# Refining a minibinder against cofilin

The target is cofilin-1-like isoform X1, a tetrapod member of the cofilin family of actin-binding proteins.

Target sequence: MASGVVVSDGVIKMFNDMKVPKSSTPEEVKKRKKAVLFCLSEDKKDIILEEGKEILVGDVGRTVDDLYATFVKMLPDKDCRYALYDAIYETKESKKEDLVFIFWAPESALLKSKMIYARSKDAIKKKRTWIMHEF

Starting binder sequence: ESDEEFFARLLAESARRFGPGGGLEIEMSEEFKEKILRYMKMSPEELARISPRYRREMFHIMALVRGNPSLREYYARRLAQ

Here is the predicted structure of the unmutated complex.
């Protein structure tokens, strides 16, 4: 039987938006997500976007002086989170983009929380894999 | 700021944020894991041919990887080969 955890439509939409950028105007590029956090709902039945926990491409170098520091500071000291991070890099052949999935489970988080989040991450990975491999 | 200074700063921030256990689990495609390894193996001359923005993107990823003990060990093994 599935774990019962449901990936919310908001998270699914975010995966799609980050995987397939819709547009290339400079203004639209600035609004693309560089990193987002998401978490379990209070009742632990859904995986939802965490409001206010995102970094936009346009924020880097403007309101976000240090991308790395800003990202790691968004992670709570005593609780778990999930994150997606959009890595854009270059090989000798071309510019590449890879979407990195992150599970944050700090030592100070409650064991029960770590276990629930660890058990639930497969639901996210299945949705992400299905979306990323459909075409 | 040189690549070395930039990366050293990221590693210092990683050390401040993550404890001995790290706390990060990072899932990447096997293809991307190989690209990271390729960057780690680049000579200074090879790395200089990559644009600074894209080099620094990979440095961010390398610093995040340091937050995961298993990935640190994985790359240590791969680099010793």
């Amino acid at each position: 039987m599935a774990s019962g955890v449901v990936v919310s439509d908001g998270v699914i939409k975010m995966f799609n938006d980050m995987k397939v950028p819709k547009s290339s105007t400079p203004e639209e590029v600035k609004k693309r997500k560089k990193a987002v956090l998401f978490c379990l709902s209070e009742d632990k039945k859904d995986i939802i976007l965490e409001e206010g926990k995102e970094i936009l491409v346009g924020d880097v170098g403007r309101t976000v002086d240090d991308l790395y520091a800003t990202f790691v500071k968004m992670l709570p000291d005593k609780d778990c989170r999930y994150a997606l991070y959009d890595a854009i890099y270059e090989t000798k052949e071309s510019k590449k983009e890879d979407l990195v999935f992150i599970f944050w489970a700090p030592e100070s988080a409650l064991l029960k929380s770590k276990m629930i989040y660890a058990r639930s991450k497969d639901a996210i990975k299945k949705k992400r894999t299905w979306i990323m491999h459909e075409f | 700021e040189s690549d070395e200074e930039f990366f050293a700063r990221l590693l210092a921030e990683s050390a401040r944020r993550f404890g001995p256990g790290g706390g990060l689990e990072i899932e990447m495609s096997e293809e991307f894991k190989e690209k990271i390894l390729r960057y780690m193996k680049m000579s200074p001359e090879e790395l200089a041919r990559i644009s600074p923005r894209y080099r620094r993107e990979m440095f961010h990823i390398m610093a995040l990887v340091r937050g995961n003990p298993s990935l640190r060990e994985y790359y240590a093994r791969r680099l010793a080969q």

The site on the target includes a helix bearing Tyr68 and Val72, a strand running through Phe101 and Phe103, and a neighbouring stretch around Tyr89. The 81-residue binder meets it with helices and a short strand. All structures and outcomes here are modelled predictions, plausible but untested by experiment.

## 1. Phenylalanine 32 to leucine

On this prediction, changing phenylalanine 32 to leucine would strengthen binding. In the binder's second helix, the ring touches the target's Ala87, Tyr89, Asp98 and Val100, while leucine keeps only Tyr89 and Asp98. Nearby hydrogen bonds rearrange, so the smaller side chain may let this region settle differently. Leu32 enters the working design.

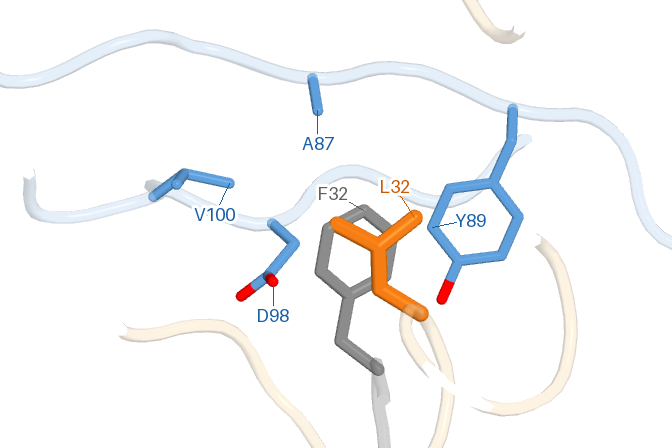
Phenylalanine 32 (gray) to leucine (orange), with the target's Ala87, Tyr89, Asp98 and Val100 in blue. Dashes in these pictures mark polar contacts in a single prediction; the description keeps to bonds found in a majority of the models.

## 2. Arginine 17 to lysine

With arginine 17 changed to lysine, affinity is estimated to exceed that of the working design. Both side chains reach from the first helix to form a salt bridge with the target's Asp77 and hydrogen bonds with the backbone of Val72 and Leu75. Lysine also packs against Leu75, suggesting that its slimmer tip fits better. The edit is kept.

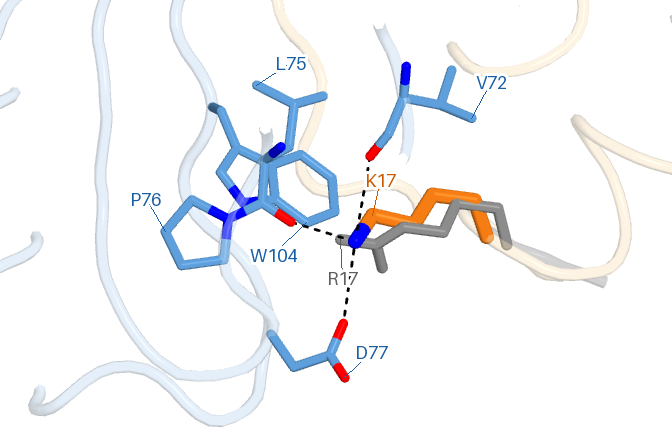
Arginine 17 to lysine, with the target's Val72, Leu75, Asp77 and Trp104.

## 3. Glutamate 25 to leucine

The predicted interaction suffers when glutamate 25 becomes leucine. This strand position still pairs with the target's Phe103, backbone to backbone, and packs against it. However, leucine cannot form the salt bridge to the target's Lys121, which probably explains the loss. Glu25 stays.

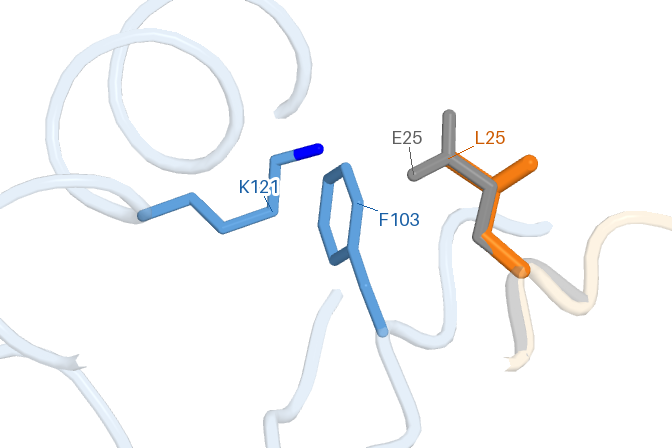
Glutamate 25 to leucine, with the target's Phe103 and Lys121.

## 4. Glutamate 27 to tryptophan

Changing glutamate 27 to tryptophan would leave predicted binding about the same. Further along the strand, tryptophan gives up salt bridges to the target's Lys125 and Arg128 but adds packing against Phe103 and Lys121. The changes may offset each other, and Glu27 remains.

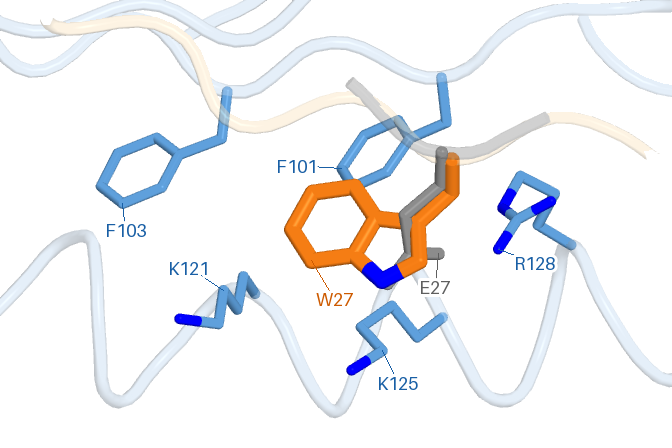
Glutamate 27 to tryptophan, with the target's Phe103, Lys121, Lys125 and Arg128.

## 5. Glycine 23 to glutamine

The estimated affinity after changing glycine 23 to glutamine is close to the working design's. This loop residue keeps its backbone hydrogen bond to the target's Ala105 and now touches Trp104, Pro106 and Glu107. Meanwhile, the binder's Leu24 loses contact with Trp104, perhaps cancelling any gain. The edit is dropped.

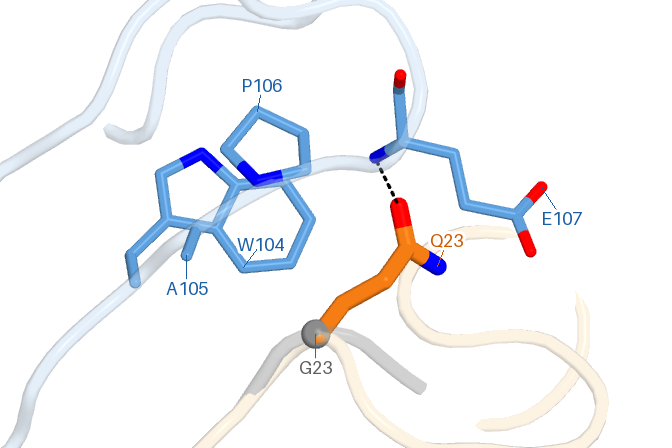
Glycine 23 to glutamine, with the target's Trp104, Ala105, Pro106 and Glu107.

## 6. Leucine 64 to methionine

The modelled interaction is largely unaffected when leucine 64 becomes methionine. From the fourth helix, both pack against the target's Tyr68 and Phe71. Flexible methionine also reaches Tyr85, without evident benefit, so Leu64 stays.

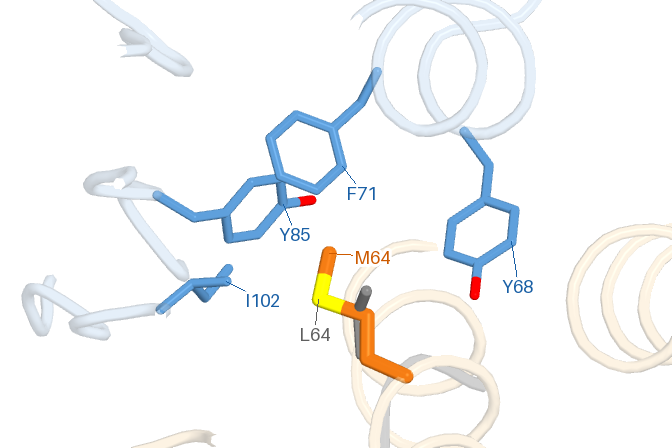
Leucine 64 to methionine, with the target's Tyr68, Phe71 and Tyr85.

## 7. Glutamate 13 to phenylalanine

On this prediction, changing glutamate 13 to phenylalanine would make little difference. In the first helix, glutamate rests against the target's Tyr68 and Ala69. The ring extends that contact to Val72 and Lys73, while the binder's Leu64 loses its backbone hydrogen bond to Tyr68. Glu13 is retained.

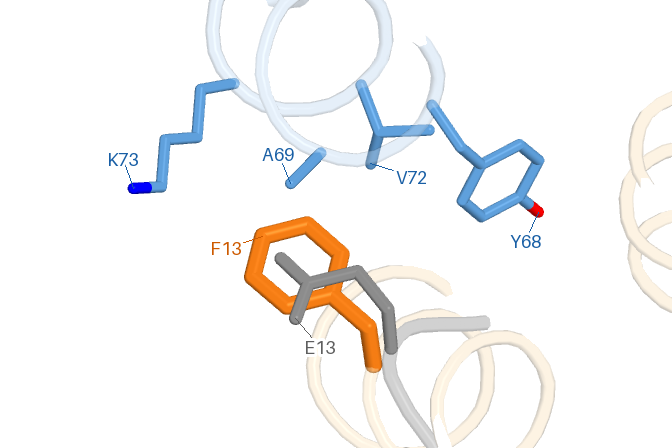
Glutamate 13 to phenylalanine, with the target's Tyr68, Ala69, Val72 and Lys73.

## 8. Serine 51 to threonine

Changing serine 51 to threonine gives an estimated affinity near the working design's. Either loop residue only grazes the target's Glu90, so the added methyl group probably has little to work with. Ser51 stays.

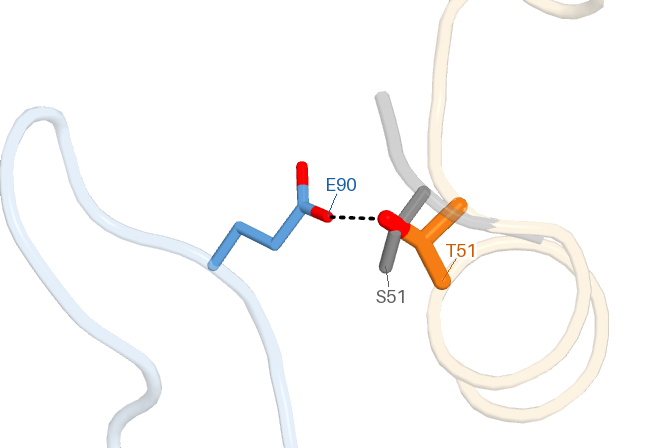
Serine 51 to threonine, with the target's Glu90.

## 9. Glutamate 13 to alanine

The predicted interaction hardly changes when glutamate 13 becomes alanine. Alanine still touches the target's Tyr68 but no longer reaches Ala69. Since small, aromatic and acidic residues fare alike, this side chain appears to contribute little. The working design is unchanged.

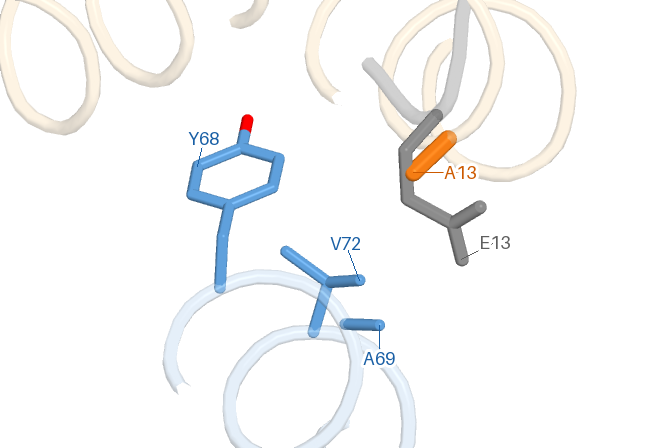
Glutamate 13 to alanine, with the target's Tyr68 and Ala69.

## 10. Glycine 21 to asparagine

Changing glycine 21 to asparagine would leave computed binding much as it is. In this loop, a glancing contact with the target's Glu107 becomes a hydrogen bond. Such a bond may gain little if it merely replaces one to water. Gly21 remains.

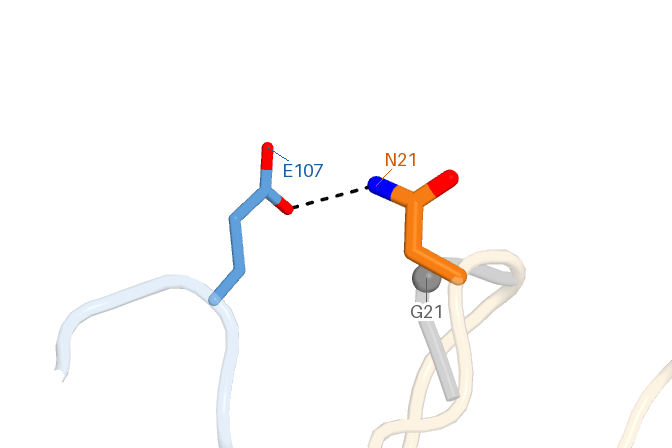
Glycine 21 to asparagine, with the target's Glu107.

## 11. Lysine 17 to glutamine

With lysine 17 changed to glutamine, estimated affinity falls below the working design's. Glutamine hydrogen bonds to the target's Tyr68, but loses the Asp77 salt bridge, the backbone bonds to Val72 and Leu75, and packing against Leu75 and Trp104. This spot seems to need the reach and positive charge that lysine and arginine share. Lys17 stays.

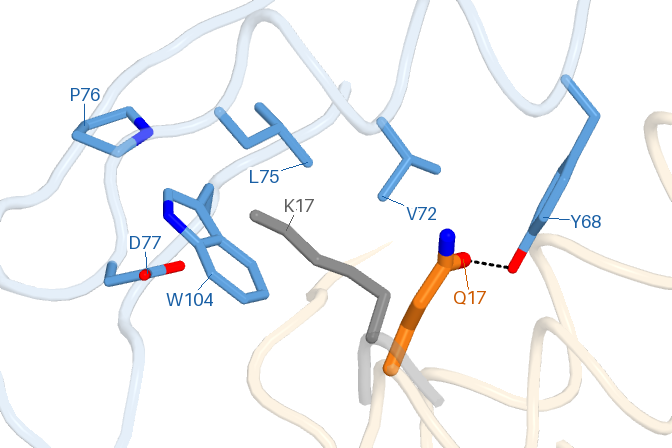
Lysine 17 to glutamine, with the target's Tyr68, Val72, Leu75, Asp77 and Trp104.

## 12. Glutamate 27 to methionine

The modelled interaction is essentially unaffected when glutamate 27 becomes methionine. The salt bridges vanish again, this time without new packing partners, so they appear dispensable. All residues tried here pair with the backbone of the target's Phe101 and pack against Phe101 and Lys125, which may matter more. Glu27 is retained.

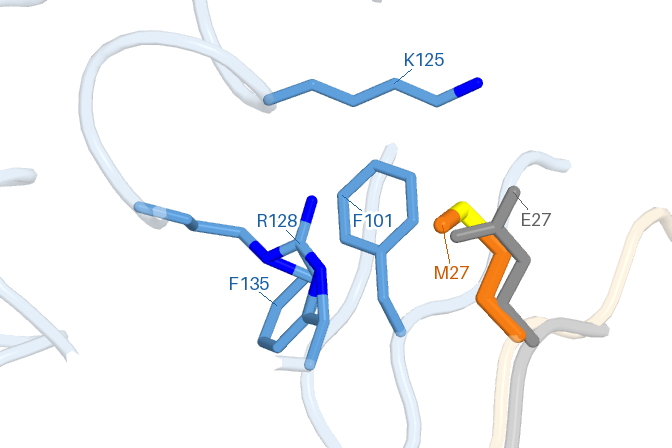
Glutamate 27 to methionine, with the target's Phe101, Lys125 and Arg128.

## 13. Histidine 60 to phenylalanine

On this prediction, changing histidine 60 to phenylalanine would make binding stronger. From the fourth helix, histidine touches the target's Leu67 and Tyr68, and phenylalanine adds Phe71 and Tyr85. A larger, nonpolar ring plausibly suits this aromatic hollow better than polar histidine does. Phe60 joins the working design.

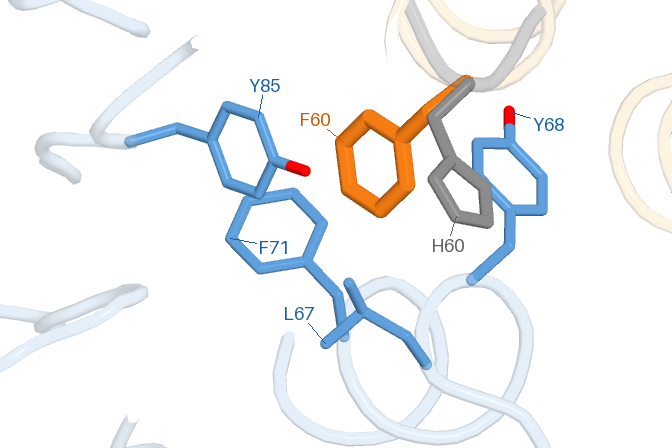
Histidine 60 to phenylalanine, with the target's Leu67, Tyr68, Phe71 and Tyr85.

## 14. Alanine 63 to valine

Changing alanine 63 to valine lowers the estimated affinity relative to the working design. Alanine, in the fourth helix, packs against the target's Tyr68 and hydrogen bonds to it through the backbone. Valine makes no lasting target contact, and the binder's Glu13 and Ser14 also lose hold of Tyr68. The branched side chain probably crowds that ring, so Ala63 stays.

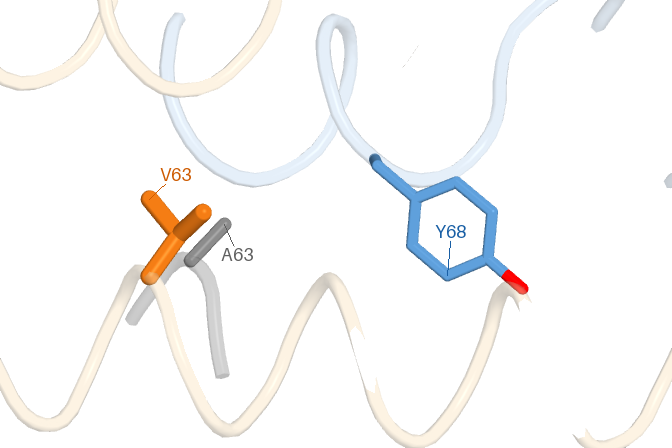
Alanine 63 to valine, with the target's Tyr68.

## 15. Leucine 24 to tyrosine

The predicted interaction suffers badly when leucine 24 becomes tyrosine. Both strand residues pack against the target's Trp104, so that contact does not explain the drop. Elsewhere, the binder's Ala63 and Leu64 lose their hydrogen bonds to the target's Tyr68, and Leu64 leaves Phe71, suggesting that the bulky ring displaces the fourth helix. Leu24 remains.

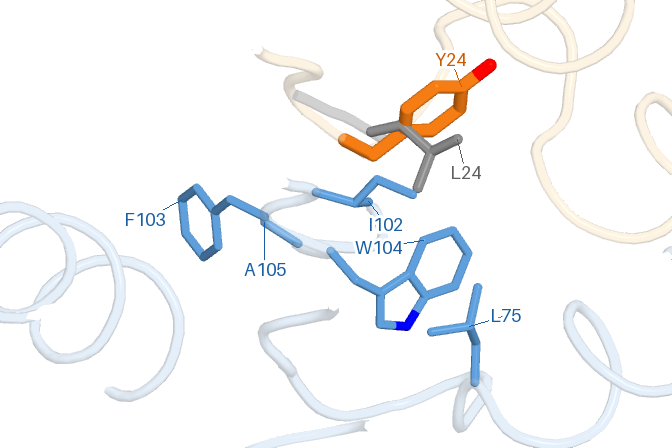
Leucine 24 to tyrosine, with the target's Leu75, Ile102 and Trp104.

## 16. Leucine 64 to phenylalanine

Changing leucine 64 to phenylalanine would make predicted binding much weaker. The ring newly reaches the target's Ile102, but the backbone hydrogen bond to Tyr68 disappears, and the binder's Phe60 loses contact with the target's Phe71. Methionine was tolerated here before Phe60 arrived; a rigid ring may compete with Phe60 for room. Leu64 is kept.

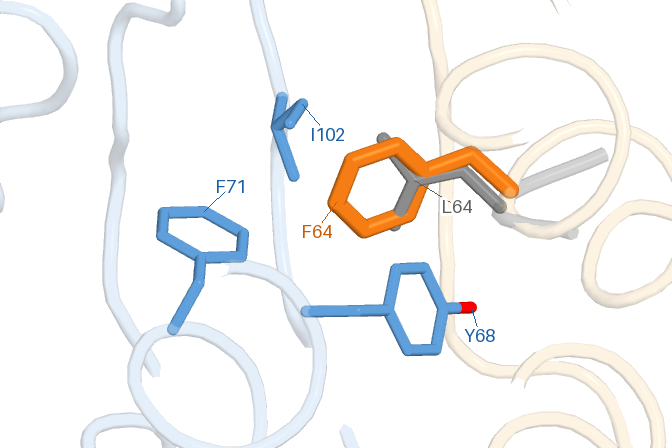
Leucine 64 to phenylalanine, with the target's Tyr68, Phe71 and Ile102.

## 17. Lysine 35 to arginine

With lysine 35 changed to arginine, estimated affinity stays close to the working design's. Both long, basic side chains extend from the second helix, pack against the target's Tyr89 and hydrogen bond to the backbone of Glu90. They appear interchangeable, and Lys35 stays.

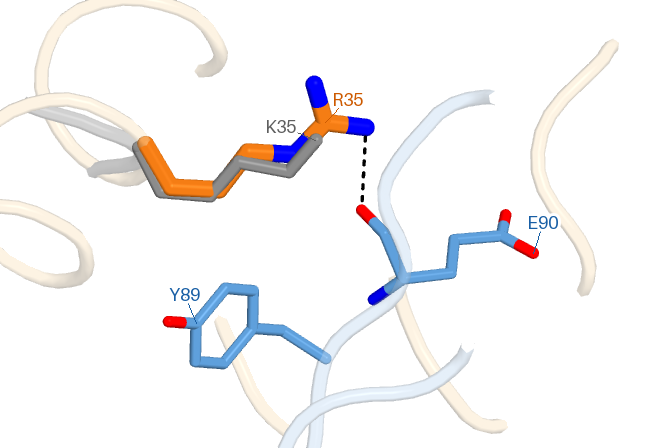
Lysine 35 to arginine, with the target's Tyr89 and Glu90.

## What this target wants from a binder

The best design carries Leu32, Lys17 and Phe60. Its predicted binding is far better than the starting binder's, and its interface is modelled with confidence.

Final binder sequence: ESDEEFFARLLAESARKFGPGGGLEIEMSEELKEKILRYMKMSPEELARISPRYRREMFFIMALVRGNPSLREYYARRLAQ

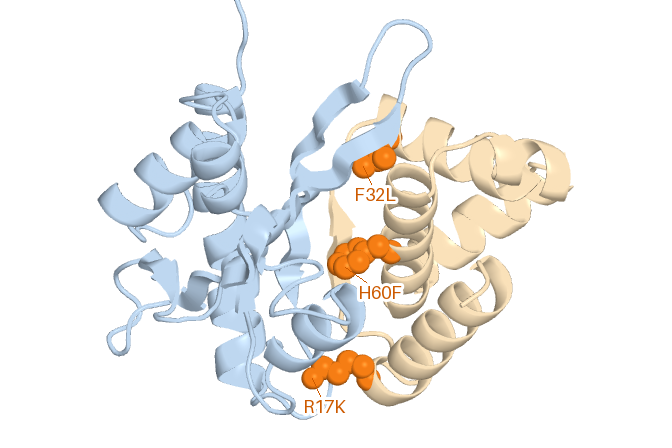
The final complex, with the target in pale blue, the binder in pale orange and the changed side chains as orange spheres.

The predictions favor a close fit around the target's Tyr68, Phe71 and Tyr85, with a nonpolar ring at binder position 60, small alanine at 63 and an aliphatic side chain at 64. They prefer leucine at 32, against the target's Tyr89, and at 24, against its Trp104.

Charge appears to matter selectively. The predictions favor lysine at binder position 17, facing the target's Asp77, and glutamate at 25, facing its Lys121. Backbone pairing with the target's Phe101, Phe103 and Ala105 persists through the edits along that edge, while binder positions 13, 21, 23, 27, 35 and 51 tolerate the alternatives tried.

The predictions argue against neutralizing binder positions 17 or 25, branching at 63, and aromatic bulk at 24 or 64. Extra contacts alone are a poor guide, because a larger side chain can reach new partners while dislodging its neighbours.